Biochemist: What is the target, and where does the binder sit?

Structural biologist: It is a ubiquitin-like domain-containing protein from the fern family Pteridaceae. The site spans two strands and one side of a helix. All structures and binding changes here are computed predictions, not measurements.

Biochemist: The target sequence is: MAMYIRVKRKRTTYFVHCDPSDTVLNLKTKLSCLTETPPNNQRLILMDSYHVLDDGRTLAQQQVENNAILALTLRKRDGYWEDIDIDMYNGHNVFDVDSN

The starting 94-residue minibinder is: LRAKIKITKDGVRIIIENDDPNITKKELIAALKLKREQIREILEAVKLDKEALRMVLEFIEGVINEIKNGASDVKIVMDPKGKIPLPDRNIVLN

Predicted complex (target, then binder):
Amino acid sequence: MAMYIRVKRKRTTYFVHCDPSDTVLNLKTKLSCLTETPPNNQRLILMDSYHVLDDGRTLAQQQVENNAILALTLRKRDGYWEDIDIDMYNGHNVFDVDSN
Amino acid sequence: LRAKIKITKDGVRIIIENDDPNITKKELIAALKLKREQIREILEAVKLDKEALRMVLEFIEGVINEIKNGASDVKIVMDPKGKIPLPDRNIVLN
Repeated sequence: MAMYIRVKRKRTTYFVHCDPSDTVLNLKTKLSCLTETPPNNQRLILMDSYHVLDDGRTLAQQQVENNAILALTLRKRDGYWEDIDIDMYNGHNVFDVDSN
Repeated sequence: LRAKIKITKDGVRIIIENDDPNITKKELIAALKLKREQIREILEAVKLDKEALRMVLEFIEGVINEIKNGASDVKIVMDPKGKIPLPDRNIVLN
């Protein structure tokens, strides 16, 4: 059964098809083609639960469903991860506007 | 806005990217709506499975909604699965 997910980083949204039985590593490998970034330098966060996805488990095991929104953060040159910085309809943009 | 469609006997890959850094939100939405209709016609012509076609069109509509909510740069990669009875081809929509 195919599924489509939205991977978001900064102002970019990557729409990617996958299967629930794919591992997160498989998904990161597909994203490597779009981001020119190896999977080791990618971190994916499921936005509805803020769960950081483990590479070795499947999307289904980590409750990634069809039409899910994932944040993508990249590893910086200093070895630390980027902060989540995405445009999201039901979350971050609304809170950012209200907080100022 | 450019759409690239690769059709093989094993399925379809669709990539949609925007190369215009000065495009307005209204222009991007209008271009995506045009591309959605062009893609629908091509995928119907190659007899892509109806469910896969519906999911492609729904995801393009989702991209349009994200742009209405502030997204300004989108990359779409779709690999709908399905056997295609027609010869391999590559189609570029400008």

Is the Phe59Tyr variant predicted to bind more strongly?

Structural biologist: No, more weakly. Phe59, on the binder's second helix, rests against target Tyr4. With tyrosine there is no reliable pose, so a poor fit for the added hydroxyl is only a guess.

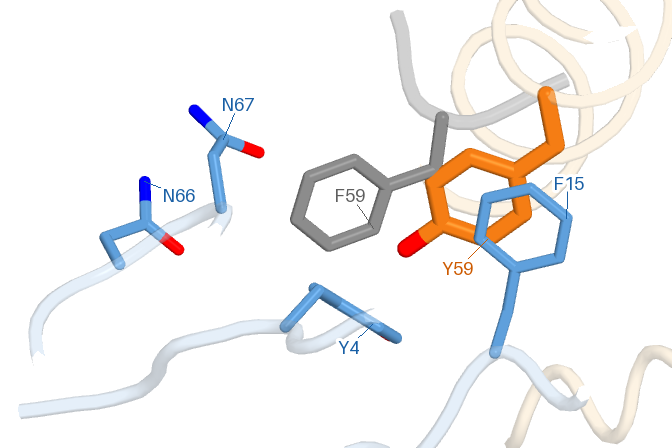
Phe59Tyr with target Tyr4 and Phe15, showing the old side chain in gray, the new in orange and target residues in blue. Dashes in these pictures mark polar contacts in a single prediction; the description keeps to bonds found in a majority of the models.

Biochemist: Say we put Ser72Asp into the binder. Gain, loss, or no real change?

Structural biologist: No real change is predicted. This loop serine has no stable target contact, and aspartate reaches target Tyr89 without evident benefit.

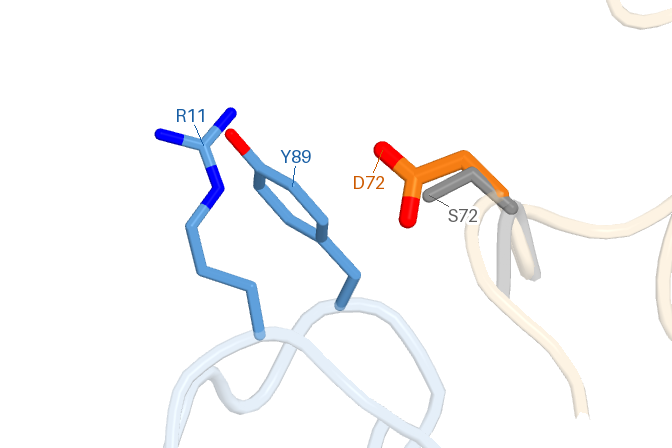
Ser72Asp with target Arg11 and Tyr89, the old binder overlaid on the new pose.

Biochemist: Does the Lys81Ala variant hold on as well as before?

Structural biologist: Just as well, by prediction. Neither residue engages the target steadily from this loop, though binder Met55 picks up target Ala2.

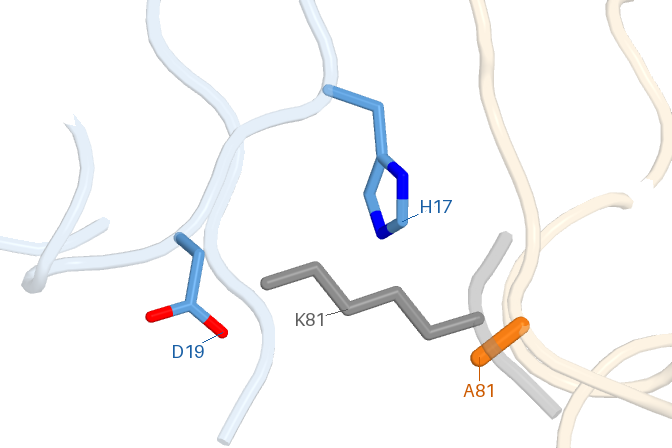
Lys81Ala with target His17 and Asp19.

Biochemist: Is binding worse or better with Lys75Arg and Asp79Ala?

Structural biologist: Neither, as modelled. On the binder's third strand, Arg75 loses target Tyr14 and pairs its backbone with target Arg11 and Thr13 instead of Thr13 and Phe15. Loop residue 79 gives up its salt bridge to target Lys30. The pose shifts, and new hydrogen bonds from binder Ser72 to target Asp87 may offset the losses.

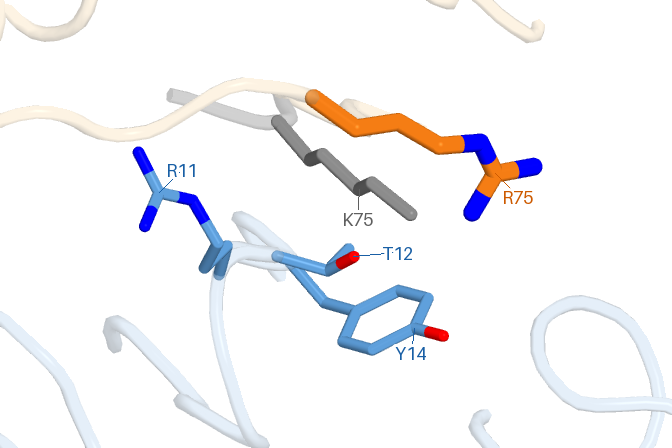
Lys75Arg with target Arg11, Thr12 and Tyr14, the old binder overlaid on the new pose.

Biochemist: Is the Val77Leu variant a stronger binder?

Structural biologist: Yes, it is predicted to be far stronger. Valine, on the third strand, touches target Leu34 and hydrogen-bonds to Phe15's backbone. Leucine keeps both, adding packing against target Lys30 and a backbone bond to His17. Its longer hydrophobic side chain probably fills the space toward the target helix better. This becomes the current lead.

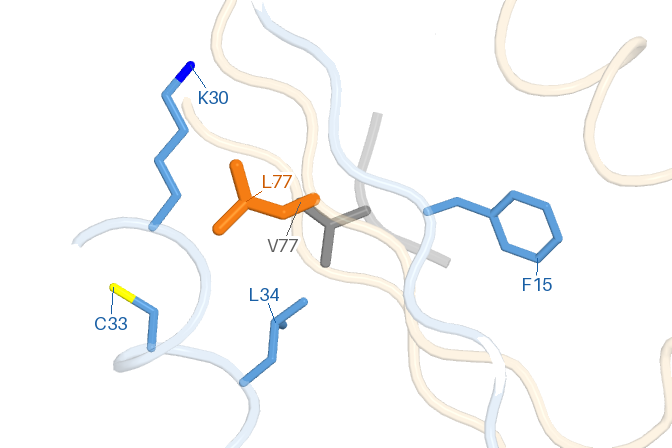
Val77Leu with target Phe15, Lys30, Cys33 and Leu34.

Biochemist: Say we add Ser72Asp to that lead. Gain, loss, or no real change?

Structural biologist: No real change in predicted binding. Serine grazes target Arg11, whereas aspartate forms a salt bridge with it. Water may compete with that pairing, leaving little net benefit.

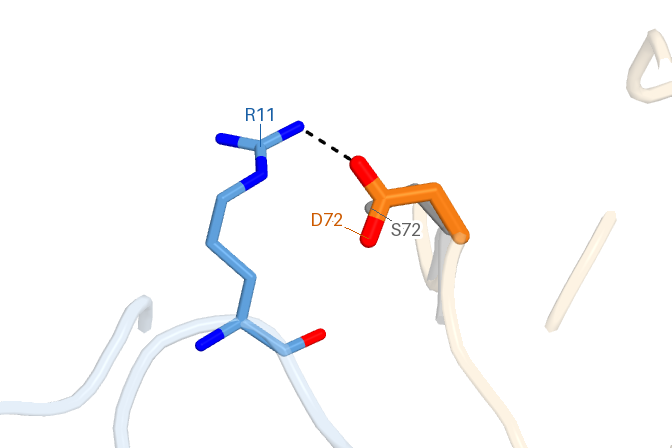
Ser72Asp with target Arg11.

Biochemist: With Phe59Ile and Ser72Asp together, does it hold on as well?

Structural biologist: Yes, and better, the prediction says. Phe59 contacts target Tyr4, Phe15, Val16 and His17, while isoleucine keeps Tyr4 and His17. Binder Met78 also gains His17, and Asp72 again bridges to target Arg11. Since Ser72Asp alone changes little, the smaller, branched isoleucine probably matters, alone or through the pairing. Both substitutions join the current lead.

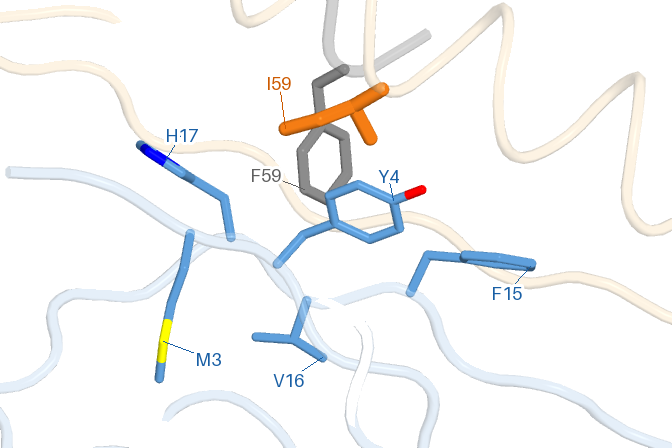
Phe59Ile with target Tyr4, Phe15, Val16 and His17.

Biochemist: Is binding worse or better with Arg13Ser and Glu66Gln?

Structural biologist: Far worse, as computed. On the binder's second strand, Arg13 only brushes target Lys30 and Cys33, and serine makes no lasting contact. On the second helix, Gln66 still lies against target Arg6 and Phe15, but a hydrogen bond replaces the salt bridge to Arg6. I suspect that lost charge pair, though the two substitutions aren't separated.

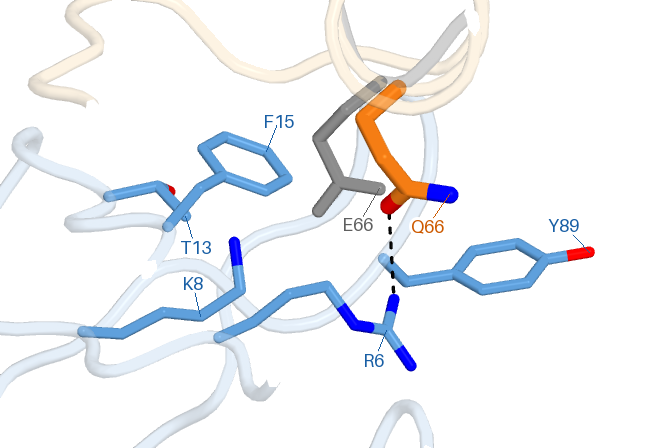
Glu66Gln with target Arg6, Lys8, Thr13 and Phe15.

Biochemist: Does the Val63Ala variant bind more strongly?

Structural biologist: Yes, it is expected to. Both residues face target Phe15 from the second helix. Alanine may let that helix settle closer, since binder Met55 and Glu58 now reach target Tyr4, although hydrogen bonds elsewhere are lost. The current lead takes on Ala63.

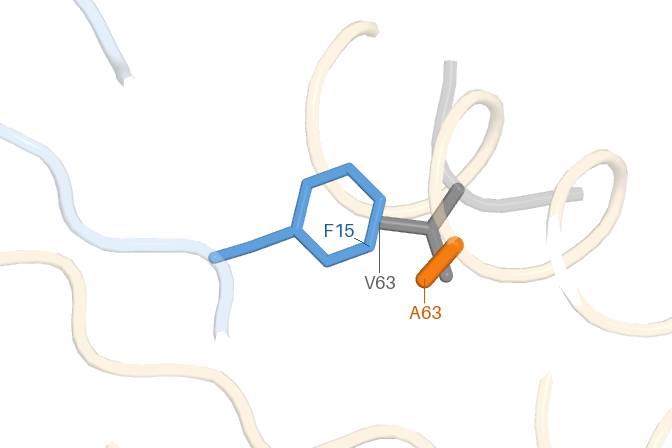
Val63Ala with target Phe15.

Biochemist: Suppose we introduce Leu77Val and Pro80Asp. Gain, loss, or no real change?

Structural biologist: A large predicted loss. Valine keeps the backbone bonds and target Leu34, but trades target Lys30 and Cys33 for Val16. Loop residue 80 only skims target His17 either way. Shorter reach at 77 fits the earlier Val77Leu result, though removing proline could contribute.

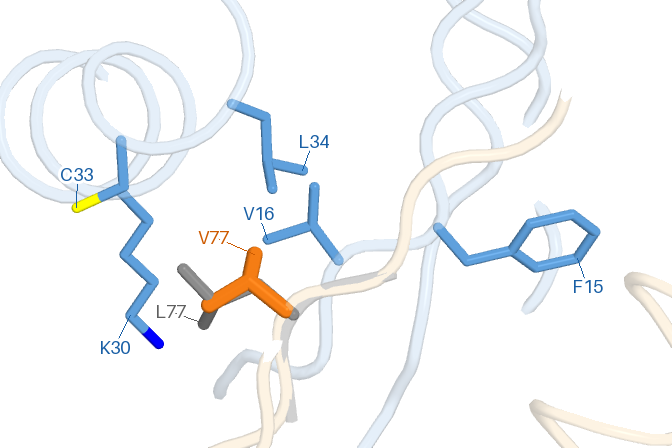
Leu77Val with target Val16, Lys30, Cys33 and Leu34.

Biochemist: Does a variant with Arg40Lys and Met55Ile keep its grip?

Structural biologist: Yes, about equally in the prediction. Position 40, on the first helix, has no steady target partner either way. On the second helix, Ile55 exchanges methionine's packing against target Tyr4 for glancing contacts with Ala2 and His17, suggesting that packing is dispensable. The current lead stays.

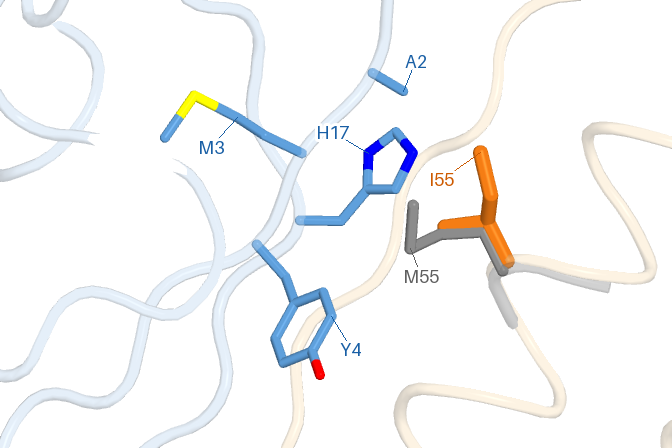
Met55Ile with target Ala2, Tyr4 and His17.

Biochemist: Is binding worse or better with Ala63Glu?

Structural biologist: Predicted binding is far worse. Alanine sits against target Phe15, and glutamate yields no trustworthy pose. Presumably a long, charged side chain suits that aromatic surface poorly, where even valine fares worse than alanine.

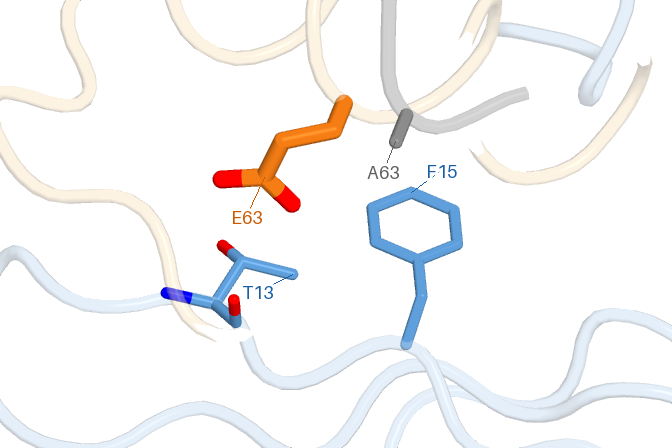
Ala63Glu with target Thr13 and Phe15.

Biochemist: Do Gly70Lys and Asp79Thr make a stronger binder?

Structural biologist: No, a weaker one, as modelled. Both sit in loops. Lys70 keeps glycine's backbone bond to target Arg11 and adds contacts with Asp87 and Tyr89. Thr79 has a backbone hydrogen bond with target His17 but no salt bridge to Lys30. Losing either that charge or glycine's flexibility could be responsible.

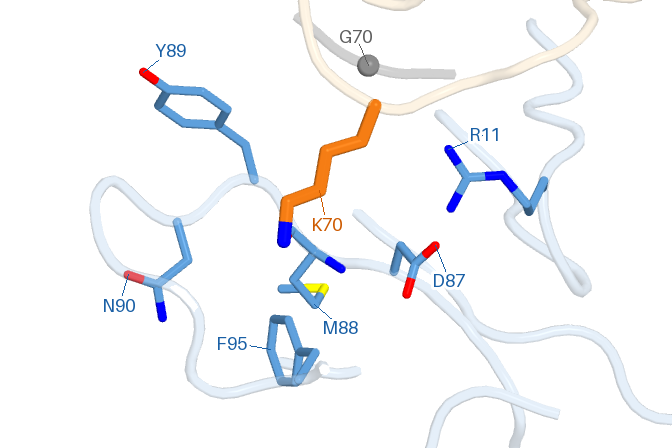
Gly70Lys with target Arg11, Asp87 and Tyr89.

Biochemist: Say we engineer in Glu66Leu. Gain, loss, or no real change?

Structural biologist: A large loss is predicted. In the current lead, Glu66 forms salt bridges with target Arg6 and Lys8 and a hydrogen bond with Thr13. Leucine packs against target Thr13, Phe15 and Asn90 but makes none of those polar links. Alongside the glutamine variant, this suggests the negative charge matters.

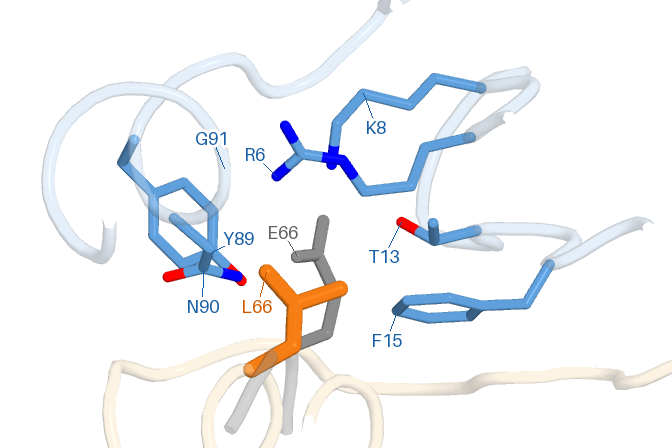
Glu66Leu with target Arg6, Lys8, Thr13, Phe15 and Asn90.

Biochemist: Does the Ile59Leu variant hold on as well as before?

Structural biologist: No, less well by prediction. Both isomers touch target Tyr4, Phe15 and His17, so their own contacts don't explain it. Different branching may nudge the helix, since binder Met55 and Glu58 lose target Tyr4, and binder Ile76 loses Phe15.

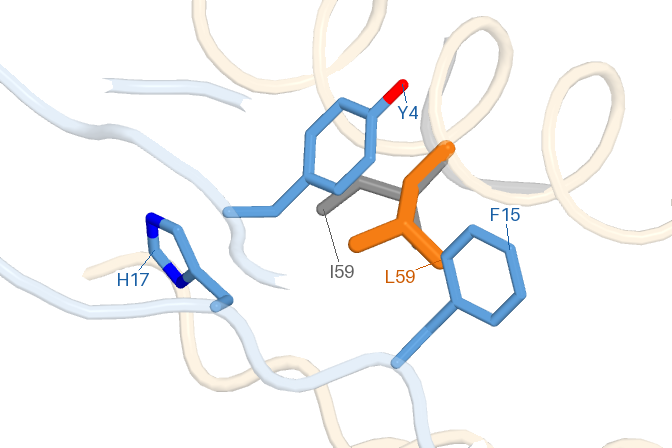
Ile59Leu with target Tyr4, Phe15 and His17.

Biochemist: Is binding worse or better with Asp49Pro?

Structural biologist: Neither; computed binding is about the same. Neither residue makes a lasting target contact from this loop.

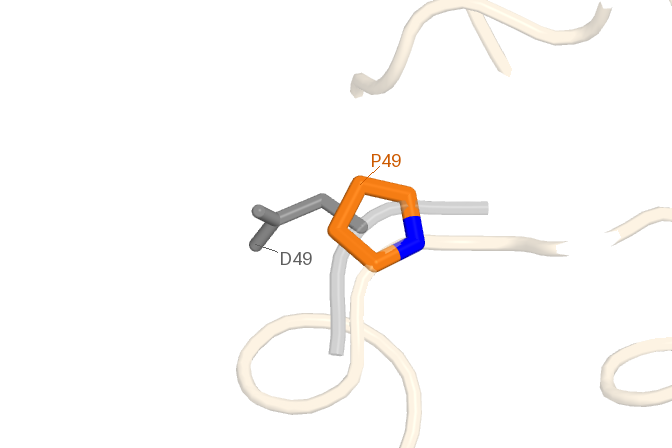
Asp49Pro, with no target residue close enough to draw.

Biochemist: Is the variant with Asn69Lys and Asp79Glu a stronger binder?

Structural biologist: No, it is predicted to be weaker. Asn69, on the second helix, lightly touches target Tyr89, whereas lysine puts a positive charge near target Arg6. Glu79 keeps the salt bridge to target Lys30, with its His17 hydrogen bond now involving backbone. Repulsion is a plausible cause, but the longer acid may share the blame.

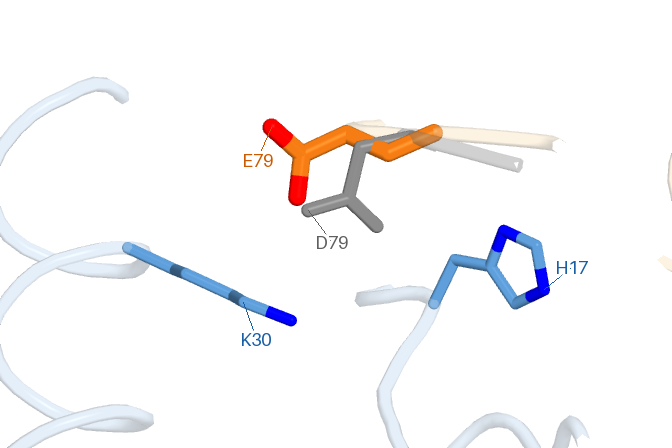
Asp79Glu with target His17 and Lys30.

Biochemist: Which design comes out best overall?

Structural biologist: The one carrying Phe59Ile, Val63Ala, Ser72Asp and Val77Leu. It is predicted to bind far better than the start, with a confidently modelled interface.

Its sequence is: LRAKIKITKDGVRIIIENDDPNITKKELIAALKLKREQIREILEAVKLDKEALRMVLEIIEGAINEIKNGADDVKILMDPKGKIPLPDRNIVLN

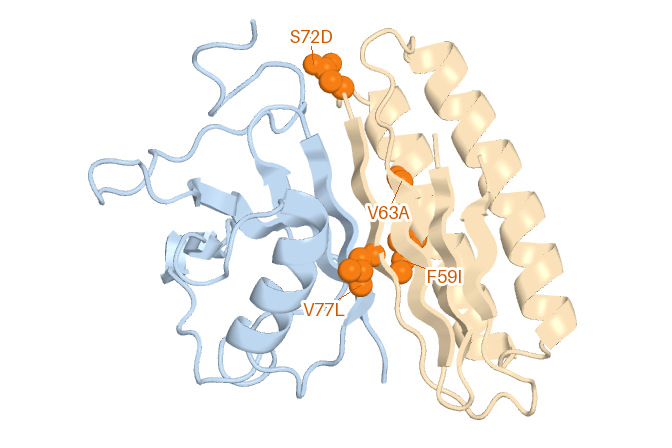
The final complex, with the target pale blue, the binder pale orange and side chains that differ from the start as orange spheres.

Biochemist: So what does this target want from a binder?

Structural biologist: The predictions favor a strand that extends the target's sheet, with binder residues 72, 73, 75 and 77 pairing along the backbone of target Arg11, Thr13, Phe15 and His17. Leucine at 77 reaches from there to the target helix. On the binder's second helix, they favor isoleucine at 59 against target Tyr4, Phe15 and His17, a small alanine at 63 over Phe15, and glutamate at 66 facing Arg6 and Lys8.

Aspartates at binder 72 and 79 complement target Arg11 and Lys30, though their individual value is less clear, and binder positions 40, 49, 55 and 81 tolerate the substitutions tried. The predictions argue against tyrosine or leucine at 59, a large charged residue at 63, a neutral one at 66 and valine at 77, and more tentatively against a positive charge beside target Arg6.